Student: What chemical problem does this site on an ArsR family transcriptional regulator pose for an antibody?

Tutor: It is a largely helical surface mixing hydrophobic side chains, small residues and glutamates. A binder must cover the nonpolar parts while accommodating the charges beside them.

Student: Here is the target: MNDICSTNCKTAQLIAANRKKISRYKNFSKAVVFYKLLGNQTRQKILLILIKSELCVCDIAESINLSVPATSQQLKMLKQAGILVQRNTGKMVYYSFANLEVEGVITSLLSNIIEKI

And the starting antibody Fv: VH: DVQLQESGPSLVKPSQTLSLTCSVTGDSVTRIYWSWIRKFPGNRLEYMGYVSNKGKTYYNPSLKSRISITRDTSKNQYYLDLNSVTTEDTATYYCANHRFTYWGQGTLVTVSA VL: DIVLTQSPATLSVTPGNSVSLSCRASQSVDIQLHWYQQKSHESPRLLIKFASFLQSGIPSRFSGSGSGTDFTLSINSVETEDFGMYFCQQVLQKPLTFGGGTKLEIK

Predicted starting complex, target first:
């Protein structure tokens, strides 16, 4: 089956420009990992409750109704991906967003953009 | 629990370098991003820049090559250097975390002959 | 740079009344807008982040709304402790920028 666009494609200049744009982007693999982490309901719940404040692992686990070990595993995945950071204060381990930019994108996605799709 | 405190001179002469220290207690300068903000007379706020958890910096283009933000992990401090100051750099300078939930008390720096 | 225009510059209110403060962006910032209170001789205090998320420890009489270019900070039943300066800040695009402020004062 021939492609519909084989004789109706845009100019070669547009196609070359698009291919250059793709080749200049260096973060496809990192972006895929980021989106894959967001594709999990448990991790979405964790991110949602962290929008308002830093929380300790125990409070996160209670909030999302998951065991502490299972919650800790999810938080470690988010930390390793650079989405969250942890803070240790004596006996307590707290988690928060790693930076303003990541927090802003995730907040906009969860509280605004999804409702518009 | 987390506290930030600015320190440094309150008076700096024009053309000199303005140097400030932010001392952090209750958190680590390597855990998150840390910022400098200033407030001019007349209540105009300006975001100056940050140092990241990995030591990378961002500087407001309005300050161009005059600004430097550094840190000392052993002292748990981060620093602002602003070169070639003029009277227009007179402001209250604040350190804050980059999520802006913790601020220092601010320090007024006057640039005057 | 994204310019934030706050209005009114000054707002006089009798305690117990409700008020709304406006912040308008020169281009869309989505929901990437914060609100701060600053009283005399104090540091800025984060009230609301991302247009509508009330910070922990901030009284529920404060609320925020809006997206895109038009944002509102609302204070229900203003109390005497609420008088001072209010600033908006966009956090979408570097450099981060602040509005010029609204002074809330007793009528």
């Amino acid at each position: 089956m021939n492609d519909i666009c084989s004789t109706n494609c845009k100019t070669a200049q547009l196609i070359a420009a698009n291919r250059k744009k793709i080749s200049r982007y260096k973060n496809f693999s990192k972006a895929v990992v980021f989106y894959k982490l967001l594709g999990n309901q448990t991790r979405q719940k964790i991110l949602l409750i962290l929008i308002k404040s830093e929380l300790c692992v125990c409070d996160i686990a209670e909030s999302i109704n998951l065991s502490v070990p299972a919650t800790s595993q999810q938080l470690k995945m988010l930390k390793q991906a650079g989405i969250l950071v942890q803070r240790n204060t004596g006996k307590m381990v707290y988690y928060s967003f790693a930076n303003l930019e990541v927090e802003g994108v995730i907040t906009s996605l969860l509280s605004n953009i999804i409702e518009k799709i | 629990d987390v506290q930030l405190q600015e320190s440094g001179p309150s008076l700096v002469k024009p053309s000199q370098t303005l140097s400030l220290t932010c001392s952090v207690t209750g958190d680590s300068v390597t855990r998150i991003y840390w910022s400098w903000i200033r407030k001019f007379p007349g209540n105009r706020l300006e975001y100056m820049g940050y140092v990241s958890n990995k030591g990378k910096t961002y500087y407001n283009p309005s300050l161009k090559s005059r600004i430097s933000i550094t840190r000392d992990t052993s002292k748990n401090q981060y620093y602002l250097d602003l070169n070639s100051v003029t009277t227009e750099d007179t402001a209250t300078y604040y350190c804050a975390n980059h999520r802006f939930t913790y601020w220092g008390q601010g320090t007024l720096v006057t640039v005057s002959a | 740079d994204i310019v934030l225009t706050q209005s009114p510059a000054t707002l006089s209110v009798t305690p117990g009344n409700s008020v709304s403060l406006s912040c308008r962006a020169s281009q869309s910032v989505d929901i990437q807008l914060h609100w701060y209170q600053q009283k005399s001789h104090e540091s800025p205090r984060l009230l609301i982040k991302f247009a509508s998320f009330l910070q922990s420890g901030i009284p529920s009489r404060f609320s925020g709304s809006g997206s895109g270019t038009d944002f509102t900070l609302s204070i229900n039943s203003v109390e005497t402790e609420d008088f001072g300066m209010y600033f908006c800040q966009q956090v979408l695009q570097k450099p981060l920028t602040f509005g010029g402020g609204t002074k809330l004062e007793i009528k």

Tutor: Numbering is sequential along each chain, and antibody residues are marked heavy-chain or light-chain. All structures and binding effects here are computed, not measured.

Student: Light-chain Q32 rests against target G104 and hydrogen-bonds to its backbone. Is the Q32->H variant a tighter or looser binder than the start?

Tutor: Tighter, by prediction, so it is kept. Histidine still covers G104 without that bond, while heavy-chain H98 gains a hydrogen bond to target E101. The benefit may be indirect.

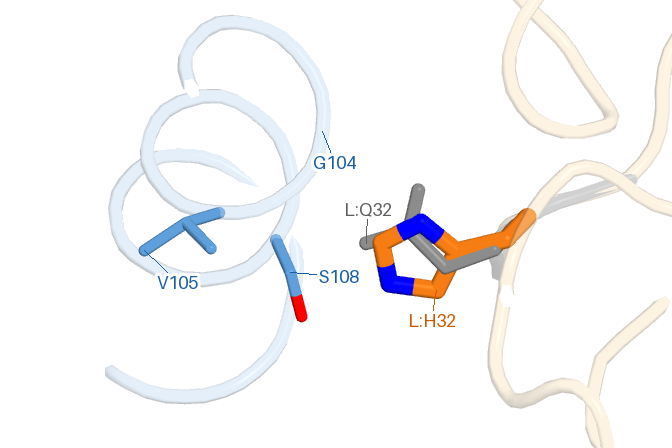
Light-chain Q32->H near target G104, V105 and S108, with the old side chain gray, the new orange and the target blue. Throughout, dashed lines are the polar contacts of just the one model drawn; the text goes by what most predictions agree on, which may be fewer bonds.

Student: Neither heavy-chain S52 nor light-chain Q93 steadily touches the target. How does S52->T/Q93->K bind compared with the best design so far?

Tutor: It is predicted to bind more tightly, and both substitutions carry forward. Neither new residue makes steady contact, so the contacts don't explain the gain.

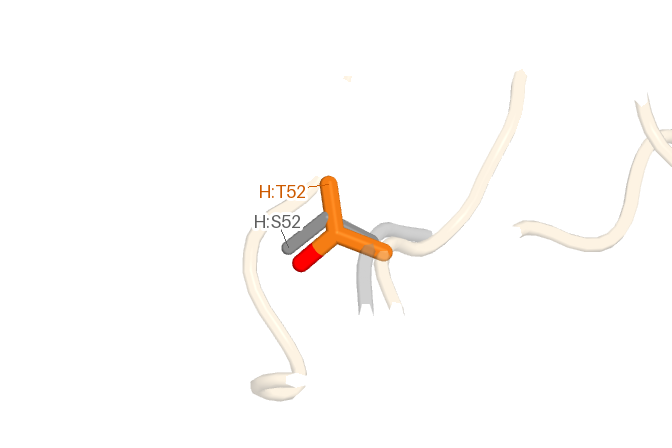
Heavy-chain S52->T, with no target residue close enough to draw.

Student: Light-chain V91 lies against target L100. Will V91->F engage the target more strongly?

Tutor: No, far less strongly in the model. Phenylalanine still meets L100, but heavy-chain R99 loses contact with target N99. The ring is probably too bulky.

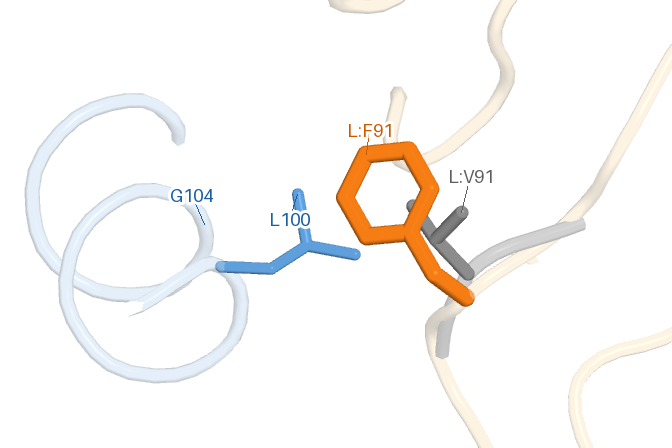
Light-chain V91->F near target L100 and G104.

Student: Light-chain K94 now only grazes target E101. How does K94->N stack up?

Tutor: Roughly level in predicted binding, so lysine stays. Asparagine makes no steady contact, suggesting that this charge pair contributes little.

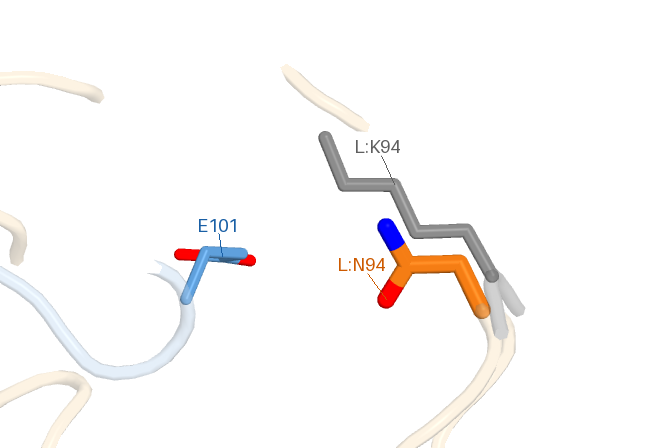
Light-chain K94->N near target E101.

Student: Light-chain H32 covers target G104. Does H32->L favor binding or disfavor it?

Tutor: Neither, the prediction suggests, and histidine stays. Leucine also covers G104, so the ring seems dispensable.

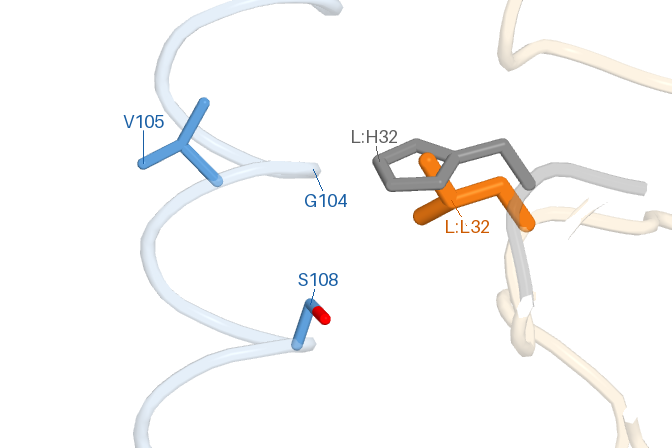
Light-chain H32->L near target G104, V105 and S108.

Student: Heavy-chain R31 leans on target R87 despite their like charges. Is R31->Y tighter or looser?

Tutor: Far looser, as computed, with no reliable bound structure. Removing repulsion sounds helpful, and the contacts leave this loss unexplained.

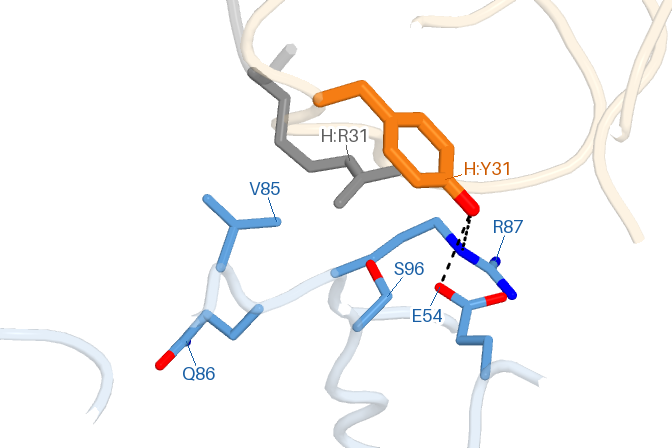
Heavy-chain R31->Y near target E54, R87 and S96.

Student: Light-chain I31 touches target T107 and S108, and light-chain F53 touches target I51 and T107. How does I31->L/F53->R bind?

Tutor: Much more weakly, by prediction, with no dependable placement. Putting a charge on a hydrophobic contact may be costly, but the two effects cannot be separated.

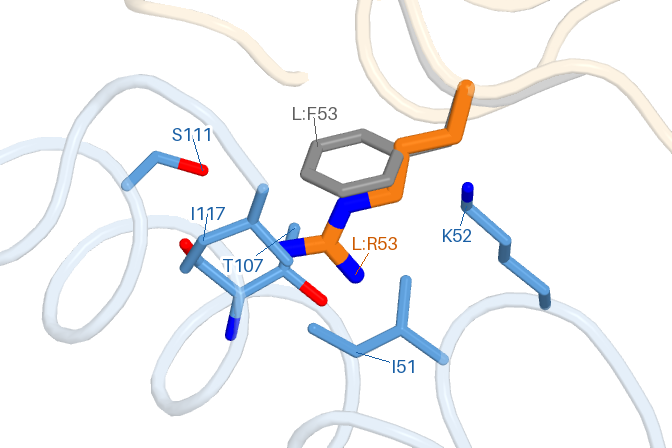
Light-chain F53->R, overlaid on the earlier design's pose, near target I51, T107 and S111.

Student: Heavy-chain H98 contacts target L100 and E101, while light-chain F50 spans target E103, G104 and T107. Will H98->Y/F50->K engage more strongly?

Tutor: No, predicted binding is far weaker and the arrangement uncertain. Lysine may cover the helix poorly, or tyrosine may crowd its neighbors.

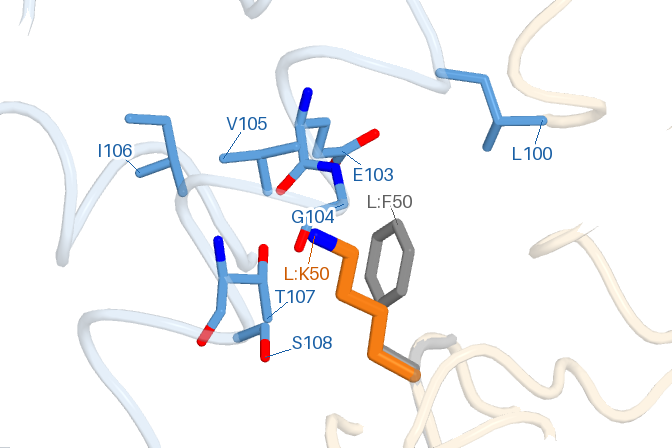
Light-chain F50->K, overlaid on the earlier pose, near target E103, G104 and T107.

Student: Heavy-chain Y33 rests on target N99, and light-chain H34 brushes target L100. Where does Y33->S/H34->K stand?

Tutor: Far behind in modelled binding, without a trustworthy complex. Losing the ring or burying a charge near L100 could each be responsible.

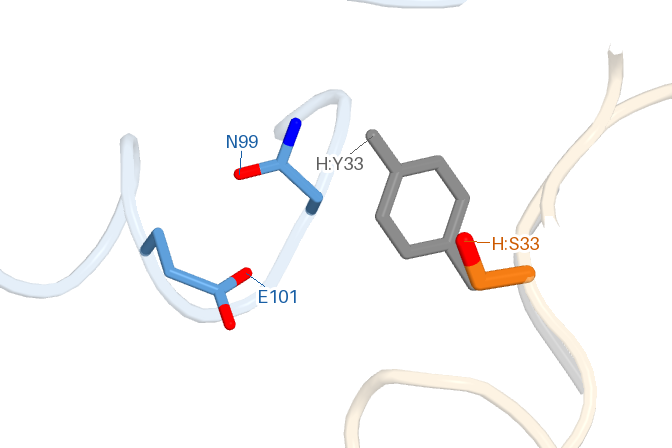
Heavy-chain Y33->S, overlaid on the earlier pose, near target N99 and E101.

Student: Heavy-chain R99 touches target N99 and forms a salt bridge with target E103, while light-chain K93 has no steady partner. Does R99->S/K93->A favor binding?

Tutor: Predicted binding is about unchanged, so neither is adopted. Neither new residue holds a contact, and hydrogen bonds to target E101 and I51 disappear. The salt bridge seems expendable here, perhaps because light-chain K49 also pairs with E103.

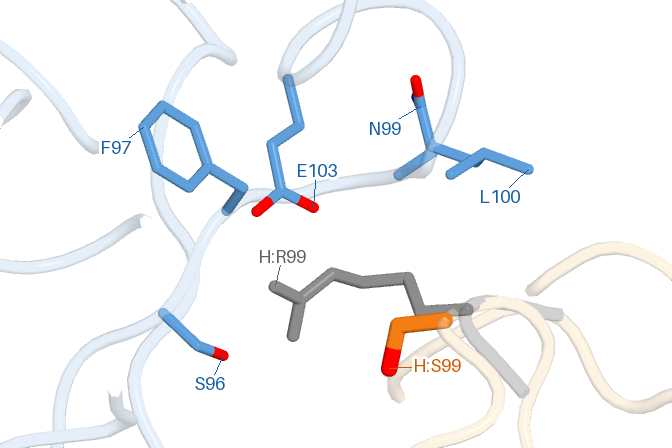
Heavy-chain R99->S near target N99, L100 and E103.

Student: Take that same arginine, plus light-chain H32 over target G104. Is R99->S/H32->Q tighter or looser?

Tutor: Neither; computed affinity roughly matches the best design so far, which stands. The same two hydrogen bonds vanish, but glutamine regains its bond to G104 and light-chain D30 bonds to target N112, possibly compensating.

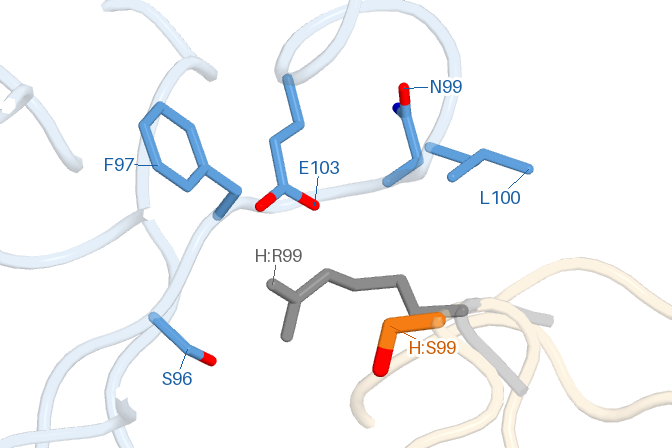
Heavy-chain R99->S near target F97, N99 and E103.

Student: Heavy-chain Y50 just reaches target E101. How does Y50->D bind?

Tutor: More weakly, by prediction. Aspartate makes no steady contact, and heavy-chain H98 loses its bond to E101. Repulsion or the missing ring might unsettle this region.

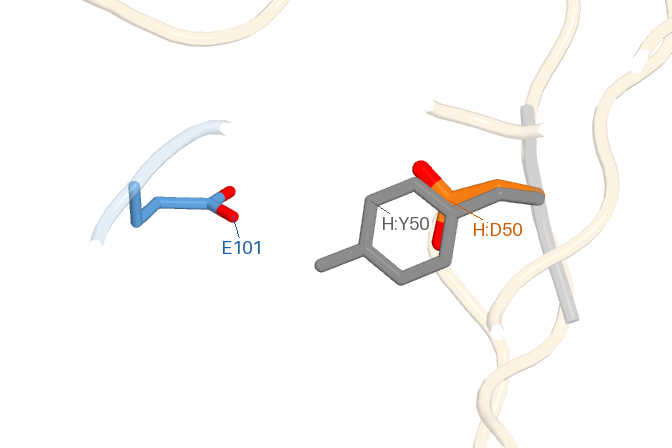
Heavy-chain Y50->D near target E101.

Student: Back at light-chain K94, which skims target E101, will K94->R engage more strongly?

Tutor: No, about as strongly in the model, so lysine remains. Like asparagine, arginine finds no steady partner, suggesting a tolerant position.

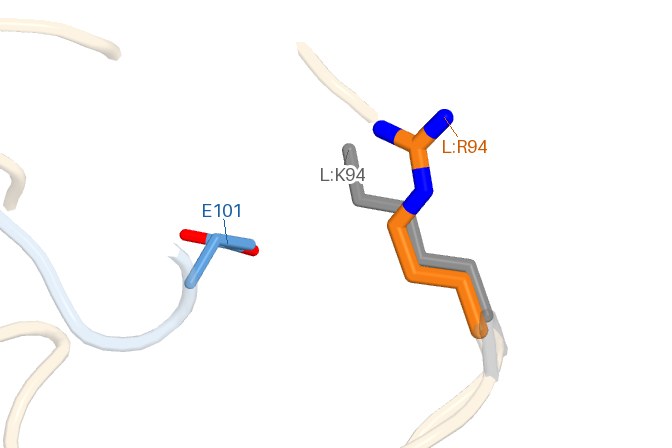
Light-chain K94->R near target E101.

Student: Heavy-chain Y33 still sits against target N99. How does Y33->E stack up?

Tutor: Ahead in predicted binding, and it is kept. Glutamate lies near the like-charged target E101, which loses its bond to heavy-chain H98, while light-chain K49 settles against target E103. These contacts don't readily explain the improvement.

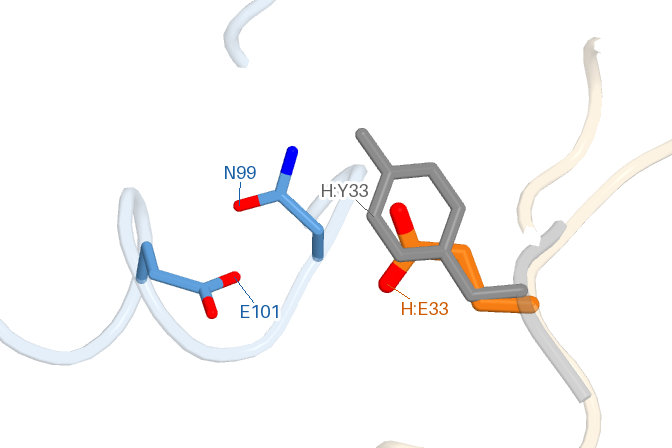
Heavy-chain Y33->E near target N99 and E101.

Student: Heavy-chain Y102 hydrogen-bonds to target E54, and light-chain F50 covers target E103, G104 and T107. Does Y102->F/F50->L favor binding or disfavor it?

Tutor: It strongly disfavors predicted binding, leaving no credible placement. A bonding hydroxyl and a flat ring go together, and either could matter.

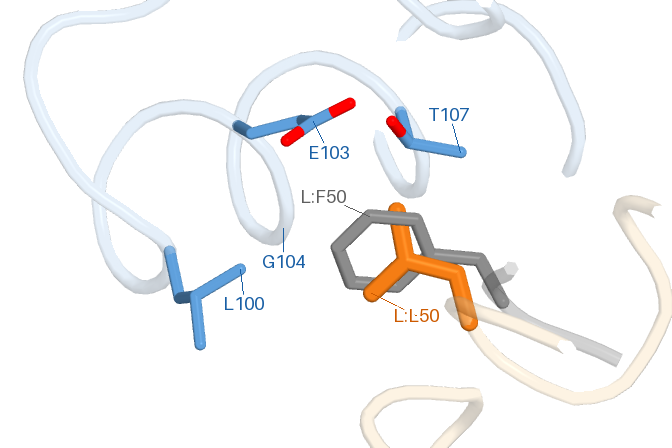
Light-chain F50->L, overlaid on the earlier pose, near target E103, G104 and T107.

Student: Heavy-chain R99 now lies along target F97, N99 and L100 and pairs with E103. Is R99->H tighter or looser?

Tutor: Looser, as modelled. Histidine touches F97 and N99 and bonds to the F97 backbone, but gives up L100 and the salt bridge. Since serine is tolerated in the earlier paired variants, histidine may fit awkwardly, or arginine may matter more in this design.

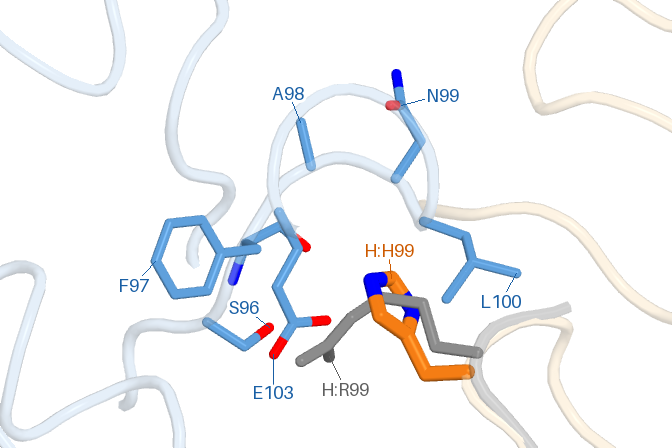
Heavy-chain R99->H near target F97, N99, L100 and E103.

Student: With light-chain F50 lying across target E103, G104 and T107, how does F50->N alone bind?

Tutor: Far more weakly, by prediction, with no reliable arrangement. This isolates the position. Glycine has no side chain, so G104 probably leaves a flat patch that suits a ring better than a small polar amide.

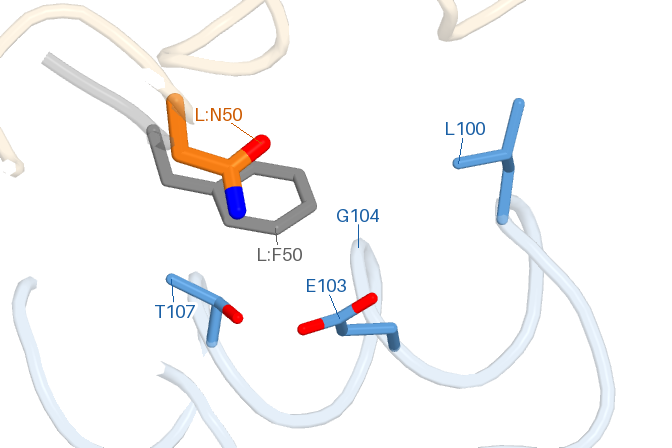
Light-chain F50->N near target L100, E103, G104 and T107.

Student: Which design comes out best overall?

Tutor: The one with heavy-chain S52->T/Y33->E and light-chain Q32->H/Q93->K. It is predicted to bind far better than the start, with moderate confidence in its interface. Its sequence is: VH: DVQLQESGPSLVKPSQTLSLTCSVTGDSVTRIEWSWIRKFPGNRLEYMGYVTNKGKTYYNPSLKSRISITRDTSKNQYYLDLNSVTTEDTATYYCANHRFTYWGQGTLVTVSA VL: DIVLTQSPATLSVTPGNSVSLSCRASQSVDIHLHWYQQKSHESPRLLIKFASFLQSGIPSRFSGSGSGTDFTLSINSVETEDFGMYFCQQVLKKPLTFGGGTKLEIK

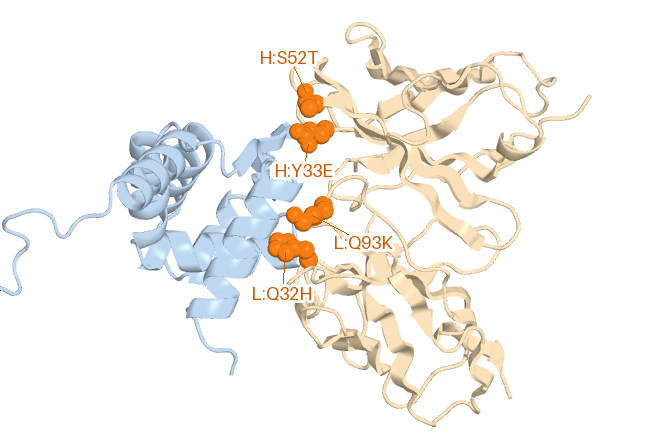
The final complex, with the target pale blue, the binder pale orange and side chains that differ from the start as orange spheres.

Student: So what does this target want from a binder?

Tutor: The predictions favor close-fitting cover over the target helix from L100 to S108. The clearest preferences are aromatic light-chain F50 across G104 and compact light-chain V91 against L100. Hydrophobic light-chain I31 and F53 extend that cover, though their evidence is only joint. Light-chain position 32 accepts histidine or leucine, and light-chain 94 is permissive.

On the heavy chain, the predictions favor glutamate at 33, arginine over tyrosine at 31, tyrosine over aspartate at 50, and arginine over histidine at 99, near target E103. Heavy-chain T52 and light-chain K93 are favored as a pair despite making no steady contact. Above all, the predictions argue against a bulky ring at light-chain 91, tyrosine at heavy-chain 31, and giving up the ring at light-chain 50.